# Fitting a minibinder to a heavy-metal-associated domain

A binder at this site faced a mixed chemical problem: covering exposed leucines and a small-residue helix surface while accommodating nearby charges and backbone groups that would otherwise bond to water. The target was a heavy-metal-associated domain-containing protein from *Anaerotignum lactatifermentans*, and the binder a 90-residue miniprotein. All complexes were computer models, and all binding outcomes were predicted from them rather than measured.

Target sequence: MKEMTISLKGLTCANCAGKIEKAVGEMPETKEAEINLLKQEMRLVPVAEADRTKLLEKVTETVHKYESDVEVSLVEKKKPQGEMTIS

Starting binder: SSTIYKLVKQFVEKLKETKNPEAFSKIVDFFKKNFPGATESKDDDGSGLIKYENDDFTVAAQYSPERGKVMVDAEDADGDEETHTAKLPS

Modelled complex:
């Protein structure tokens, strides 16, 4: 299934990132989870039947158990409207 | 430049042979040699983050002893980006 990119704005703790990554990766809805602390993003590969909205909620709760001030949101893969070829 | 991406890739491939507890010191040595002035932070559990940035590129390494993993990300001024990950033997 299509991967999800989840913004983790404010996450700076490498220890917390490792723990969050492990906890999310162990969820039955998740095939793979990887946090890039430098971009403050999680790359999440859900299982085929996963509810993306409910999964985002579970991830948010998990992140907040370790870092309550982190802003968690889904980064939607949208066509870049301002980058269409116009030359 | 393509030189930065090759350098990072080669380093990460060598890290795959590095035992987990030894990895961060090798990452620090790599950054001190190739990217002087990099900033470093390390948590109590040994997790760490090292970042170097100039006008031409950004390189950063993220170490997780709990996951036994190093991630190195490089981005140049053109917006090209490569991320390389190594799983570390115990």
């Amino acid at each position: 299934m299509k991967e999800m990119t989840i913004s983790l704005k404010g996450l700076t703790c490498a220890n917390c990132a490792g723990k969050i990554e492990k906890a999310v990766g162990e969820m039955p809805e998740t095939k793979e989870a990887e946090i890039n602390l430098l971009k403050q993003e999680m790359r999440l590969v859900p299982v085929a039947e996963a509810d993306r909205t409910k999964l985002l909620e579970k991830v948010t709760e998990t992140v907040h158990k370790y870092e309550s001030d982190v802003e968690v949101s889904l980064v939607e893969k949208k066509k870049p409207q301002g980058e269409m070829t116009i030359s | 430049s393509s030189t930065i991406y090759k350098l990072v890739k080669q380093f990460v491939e060598k890290l795959k042979e590095t035992k987990n507890p030894e990895a961060f010191s090798k990452i620090v040595d790599f950054f001190k040699k190739n990217f002087p002035g990099a900033t470093e932070s390390k948590d109590d559990d040994g997790s760490g983050l090292i970042k170097y940035e100039n006008d031409d590129f950004t390189v950063a390494a993220q170490y997780s002893p709990e996951r036994g993993k190093v991630m190195v990300d490089a981005e140049d001024a053109d917006g090209d980006e490569e991320t390389h990950t190594a799983k570390l033997p115990s």

Target residues are labelled as such; all others belong to the binder. Each variant was made from the running best and compared with it.

## The sheet and its flanking loops

His84 to Val changed a strand 5 residue with no lasting target contact. It was predicted to be harmless but was not kept. Valine made no steady contact either, which probably explains the indifference.

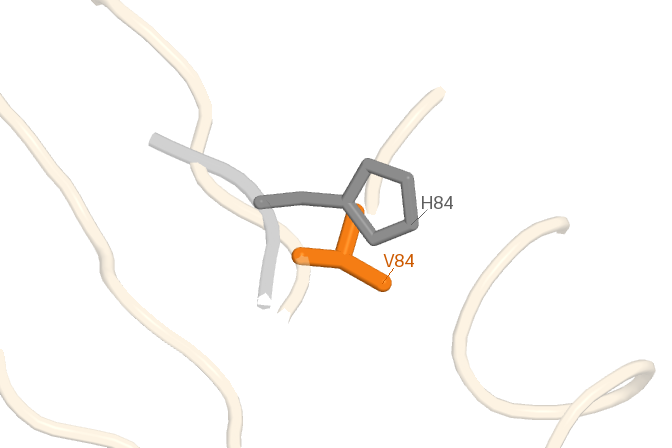
His84 to Val, with the old side chain gray and the new orange; target residues, blue in close-ups, are too distant to appear. The close-ups each come from a single predicted structure, whose polar contacts are dashed; a bond that most other predictions lack is treated as absent in the text.

Leu49 to Lys, Tyr63 to Phe, Met71 to Val and Glu81 to Asp came together. Leu49 had no steady partner, Tyr63 grazed target Ala14, Met71 lay against target Glu34 and Asn36, and Glu81 paired with target Lys39. Predicted affinity fell. The binder could not be placed reliably, leaving the cause unresolved.

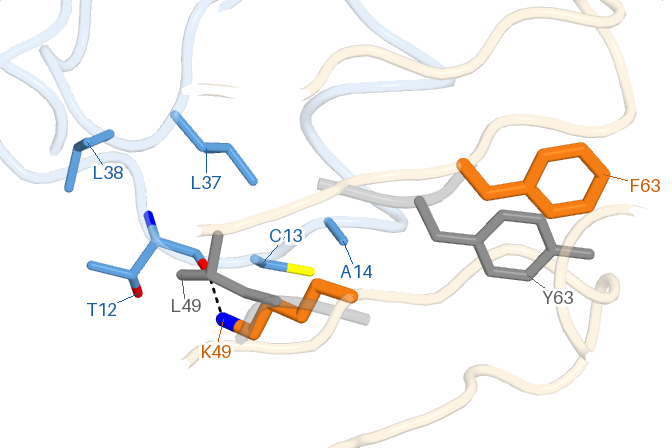
Leu49 to Lys and Tyr63 to Phe, near target Ala14, Leu37 and Leu38.

Asp43, which hydrogen-bonded to the backbone of target Ala14 and Asn15, became Asn, alongside Met71 to Asn and the noncontacting Ala61 to Ile. The combination was predicted to be harmful. No dependable pose emerged, though losing charge at 43 or nonpolar surface at 71 could have contributed.

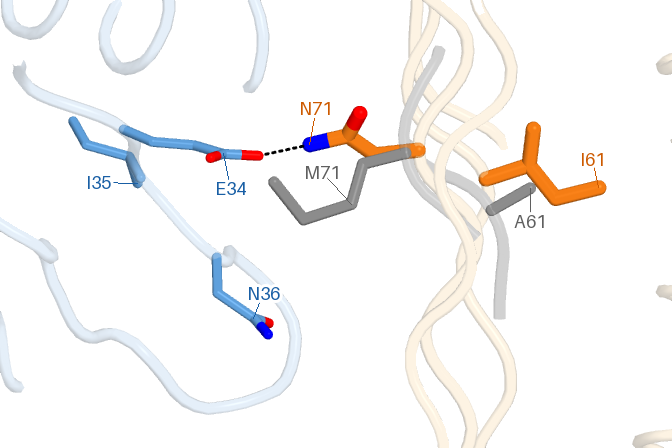
Met71 to Asn and Ala61 to Ile, near target Glu34, Ile35 and Asn36.

Gln62 to Ile, made with Leu49 to Ile and Met71 to Lys, replaced an amide bonded to the backbone of target Ile35 and Leu37. Predicted affinity fell sharply. The geometry was uncertain, but an isoleucine side chain cannot make those hydrogen bonds, a plausible part of the cost.

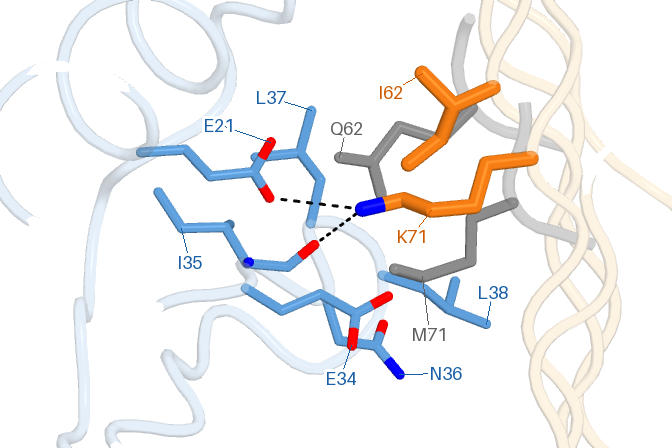
Met71 to Lys and Gln62 to Ile, beside target Glu34 through Leu38.

Met71 to Leu, facing target Glu34 and Asn36, was combined with Glu22 to Asp and Lys51 to Ala, at positions then without steady contacts. Predicted affinity held level, and the starting design stayed. Leucine kept both of methionine's partners, consistent with a conservative swap.

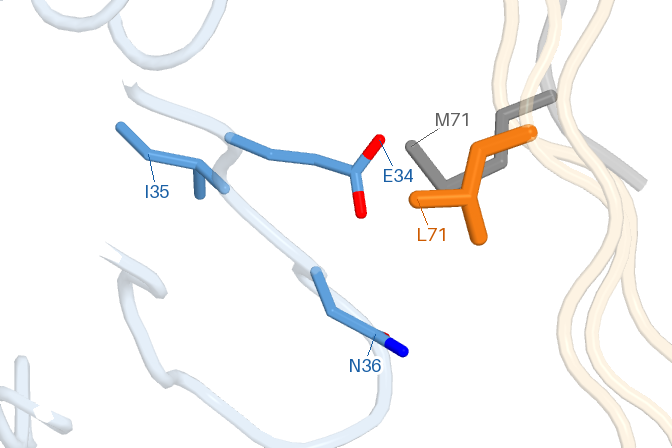
Met71 to Leu, opposite target Glu34, Ile35 and Asn36.

The next variant carried Asp43 to Ser, Asp45 to Asn, Leu49 to Ser and Arg67 to Gln. Both aspartates had hydrogen-bonded to target Asn15, while Arg67 formed a salt bridge with target Glu21. The set was predicted to be very harmful. No trustworthy complex resulted, perhaps because several polar attachments were disturbed at once.

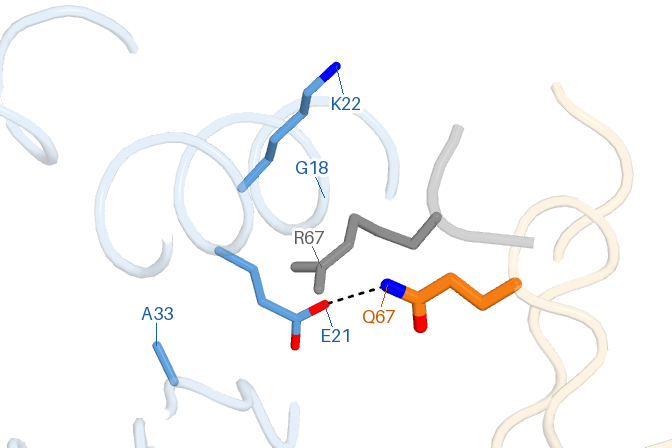
Arg67 to Gln, near target Gly18, Glu21 and Lys22.

Met71 to Leu was also tried alone, on strand 4 against target Glu34 and Asn36. Predicted affinity rose, making this the running best. The partners were unchanged, so contacts did not explain the gain, though the less flexible leucine may cost less to immobilize. Apparently the changes at 22 or 51 had masked its benefit earlier.

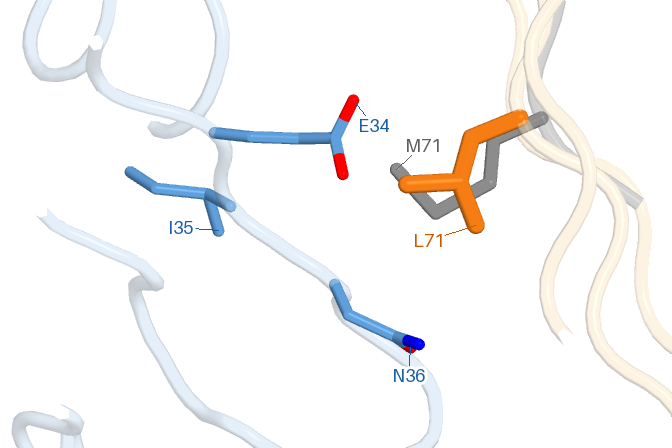
Met71 to Leu alone, with target Glu34, Ile35 and Asn36.

Asp43 to Thr, Asp45 to Met, Gln62 to His and Glu81 to Lys altered the partners of target Asn15, Ile35, Leu37 and Lys39. A large fall in predicted affinity followed. The pose was unreliable, but disrupted hydrogen bonds and repulsion between Lys81 and target Lys39 were reasonable suspects.

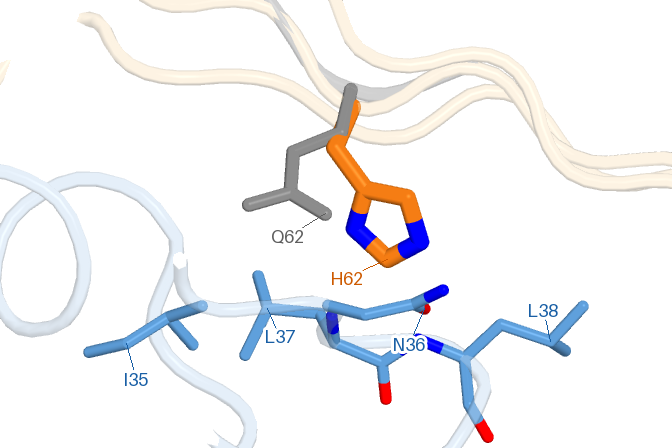
Gln62 to His, overlaid on the earlier pose beside target Ile35 through Leu38.

Asp45 to Glu, Arg67 to Leu, Leu71 to Glu and Asp73 to Val followed. The first three positions had touched target Asn15, Glu21 and Glu34, respectively, and Asp73 hydrogen-bonded to target Asn36. Together they were predicted to be strongly harmful. No clear placement emerged; Glu71 might have repelled target Glu34.

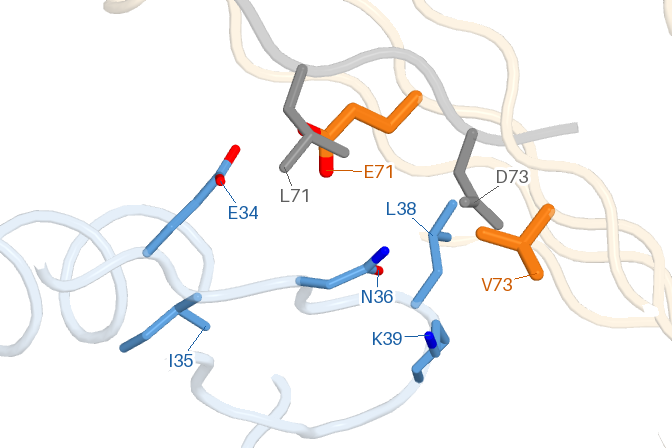
Asp73 to Val and Leu71 to Glu, near target Glu34, Asn36 and Leu38.

## The target helix

Ser64 to Met, Glu66 to Met and Arg67 to Leu came with the noncontacting Asp80 to Asn. Ser64 had skimmed target Gly18, while Glu66 and Arg67 formed salt bridges with target Lys22 and Glu21. Predicted affinity rose, and all four changes were carried forward.

All three nonpolar side chains now rested on target Gly18, with Met66 also reaching target Lys19, and Leu67 target Glu21 and Lys22. Glycine leaves a helix surface open, and covering it probably outweighed the lost salt bridges, although no single change could be credited.

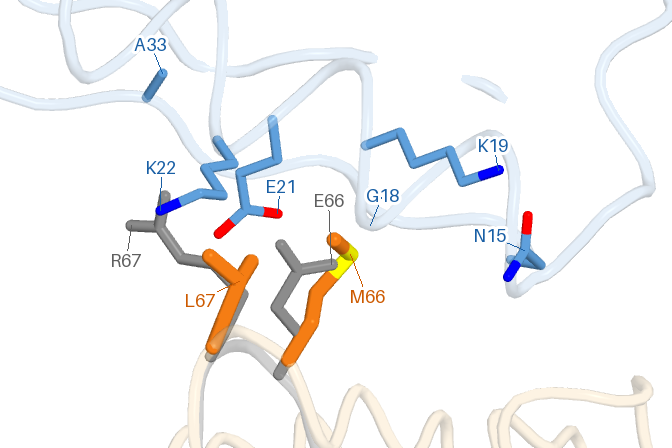
Arg67 to Leu and Glu66 to Met, around target Gly18, Lys19, Glu21 and Lys22.

Lys69 to Asn changed a residue that bridged target Glu21 and Glu34. This was predicted to be harmful. Asparagine made only a hydrogen bond to target Glu21, and nearby packing shifted. A short, neutral side chain probably could not replace a positive charge between two acids.

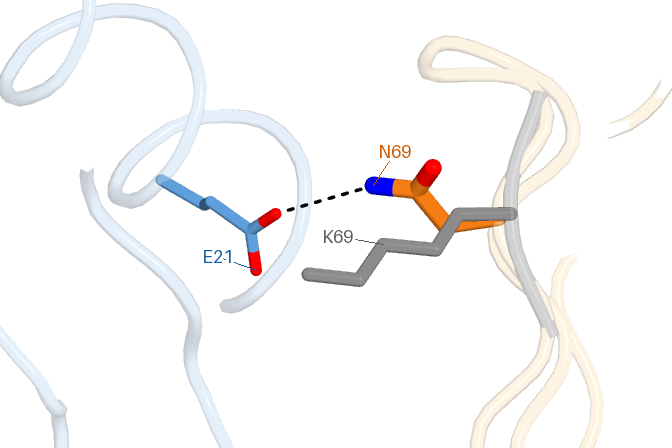
Lys69 to Asn near target Glu21, with the old binder overlaid on the new pose.

## The two target loops

Asp73, bonded to target Asn36 and touching target Leu38, became Tyr. The change was predicted to be helpful and joined the running best. Tyrosine gave up the hydrogen bond but lay against target Leu38 and Lys39. Its ring likely suited their hydrocarbon surfaces, even though Met64 and Glu81 lost some packing.

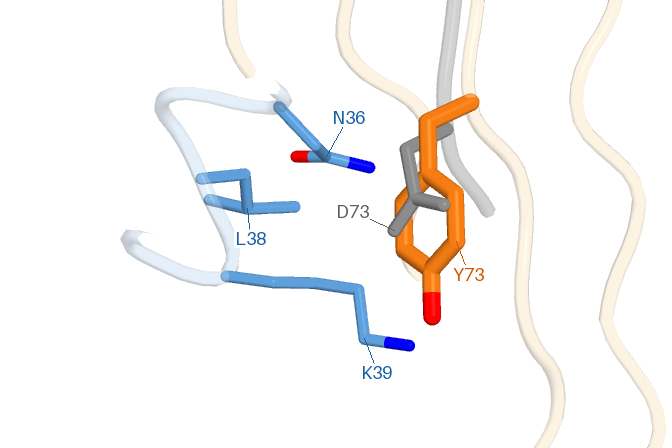
Asp73 to Tyr, beside target Asn36, Leu38 and Lys39.

Lys51 to Gly, Gln62 to Arg, Leu67 to Gly and Glu81 to Leu spanned the site. Lys51 by now touched target Leu38, and the others met the target's backbone, helix and Lys39, respectively. Predicted affinity fell steeply. Without a credible pose, stripped packing and lost polar pairings remained only likely explanations.

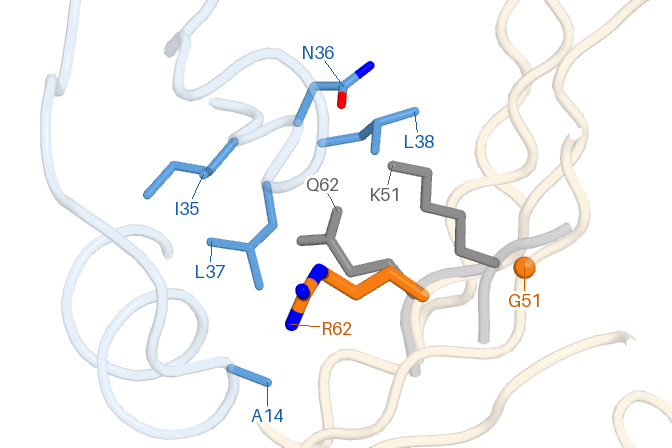
Gln62 to Arg and Lys51 to Gly, overlaid on the earlier pose near target Ile35, Leu37 and Leu38.

Asp43 to Glu lengthened the side chain bonded to the backbone of target Ala14 and Asn15, while Glu17 to Thr and Glu82 to Leu changed noncontacting positions. The variant was predicted to be harmful. Glu43 still touched target Asn15 but lost those bonds, and Lys69 lost packing against target Glu34; either loss might have mattered.

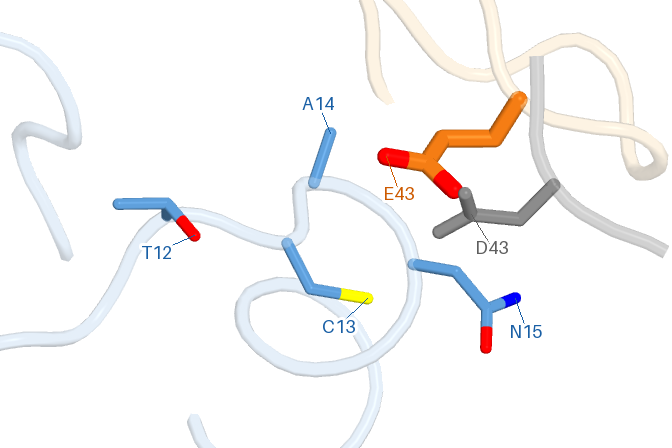
Asp43 to Glu, beside target Thr12 through Asn15.

Asp43 to Glu returned at that loop with Ser41 to Lys and Ser90 to Pro, neither serine having a steady partner. Predicted affinity rose, and all three were kept. Glu43 again lacked the backbone bonds, so their loss alone could not account for both outcomes. Lys41 brushed target Thr12, Ser47 bonded to the backbone of target Asn15, and Met64 settled onto target Ala17 and Gly18, suggesting a favorable reseating.

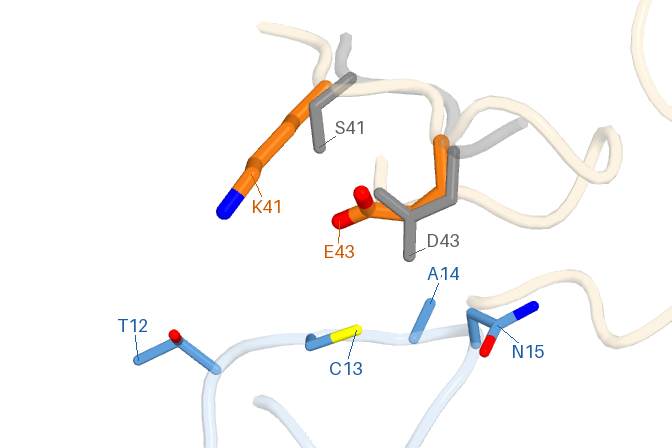
Asp43 to Glu and Ser41 to Lys, beside target Thr12 through Asn15.

Thr58 to Leu and Ala60 to Gly accompanied the noncontacting Pro65 to Lys. Thr58 had grazed target Leu38, and Ala60 had pressed against it. The trio was predicted to be helpful and was retained. Leu58 and Gly60 only skimmed that leucine, but Leu49 reached target Leu37 and Lys41 bonded to target Thr12, while Asp45 and Ser47 lost hydrogen bonds to target Asn15. Removing the methyl group may have let the sheet settle differently.

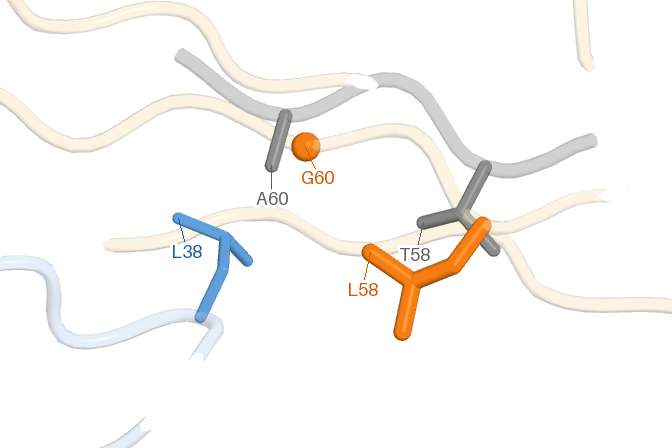
Ala60 to Gly and Thr58 to Leu, near target Leu38.

## Across the binder's sheet

Ala61 to His, Gln62 to Asn and Tyr73 to Val changed residues lying along target Ile35 through Lys39. Predicted affinity fell a long way. Asn62 bonded to the backbone of target Leu37 but no longer to target Ile35, and Val73 missed target Lys39. Shortened reach at both positions was a plausible cause.

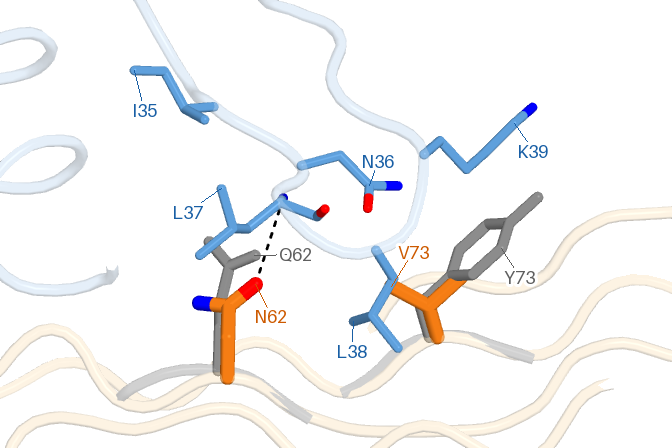
Gln62 to Asn and Tyr73 to Val, along target Ile35 through Lys39.

Leu49 to Phe, Met64 to Val and Leu67 to Tyr reshaped the nonpolar contacts. Leu49 had covered target Leu37 and Leu38, and the other two the target helix. This was predicted to be harmful. Phe49 added target Thr12 and Glu43 gained hydrogen bonds, but Val64 lost target Ala17, Glu21 and Ile35, and Tyr67 also lost target Glu21. Poorer helix coverage may have outweighed the gains.

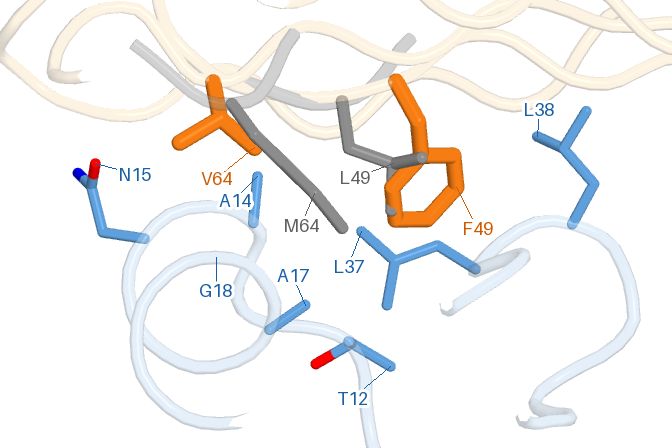
Met64 to Val and Leu49 to Phe, near target Thr12, Ala17, Gly18 and Leu37.

Glu43 to Met replaced an acid resting against target Cys13 and Asn15. Predicted affinity fell. Methionine kept both partners and added target Ala14, while Gln62 lost packing against target Leu37. An acid may suit this spot because exposed backbone NH groups at the start of a helix favor negative charge.

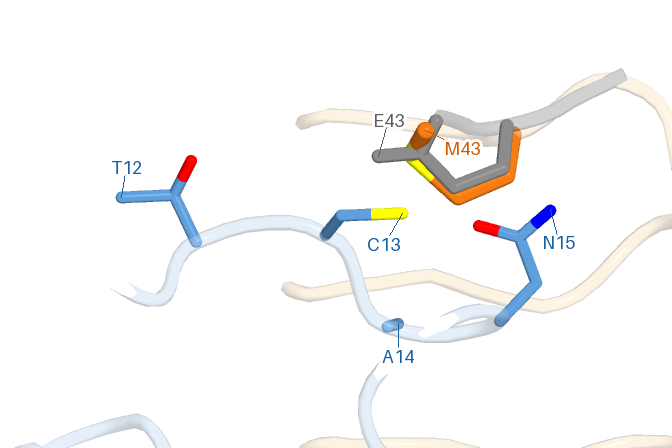
Glu43 to Met, beside target Thr12 through Asn15.

## The whole interface

The overall best was the variant that added Leu58, Gly60 and Lys65 to the changes already retained. Its predicted affinity was far above the starting design's, and its interface was modelled with confidence.

Final binder: SSTIYKLVKQFVEKLKETKNPEAFSKIVDFFKKNFPGATEKKEDDGSGLIKYENDDFLVGAQYMKMLGKVLVYAEDADGNEETHTAKLPP

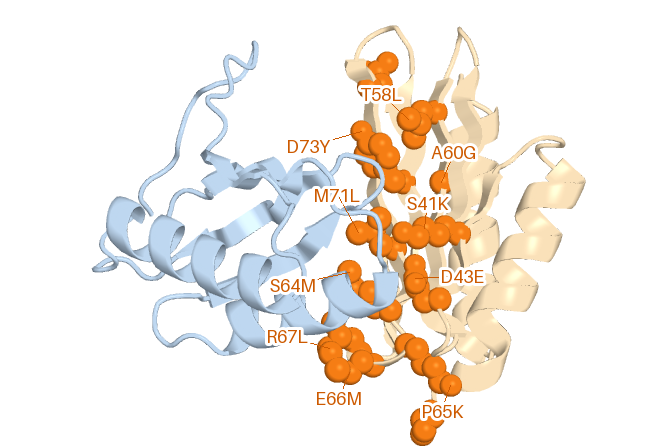
The final complex, with the target pale blue, the binder pale orange and changed side chains as orange spheres.

The predictions favored nonpolar cover around a few well-placed polar groups. Single changes supported leucine at 71 against target Glu34 and Asn36, tyrosine at 73 over target Leu38 and Lys39, lysine at 69 between target Glu21 and Glu34, and an acid rather than methionine at 43 near target Asn15.

Grouped changes pointed, less firmly, to Met64, Met66 and Leu67 over the target helix, Leu49 and a small residue at 60 beside the target leucines, Glu81 opposite target Lys39, and Gln62 spanning the backbone of target Ile35 and Leu37. Every variant that replaced Gln62 was predicted to be very harmful, though none changed it alone. The models also argued against neutralizing Lys69 and against combinations that put polar residues at 71 or shortened Met64 or Tyr73 to valine.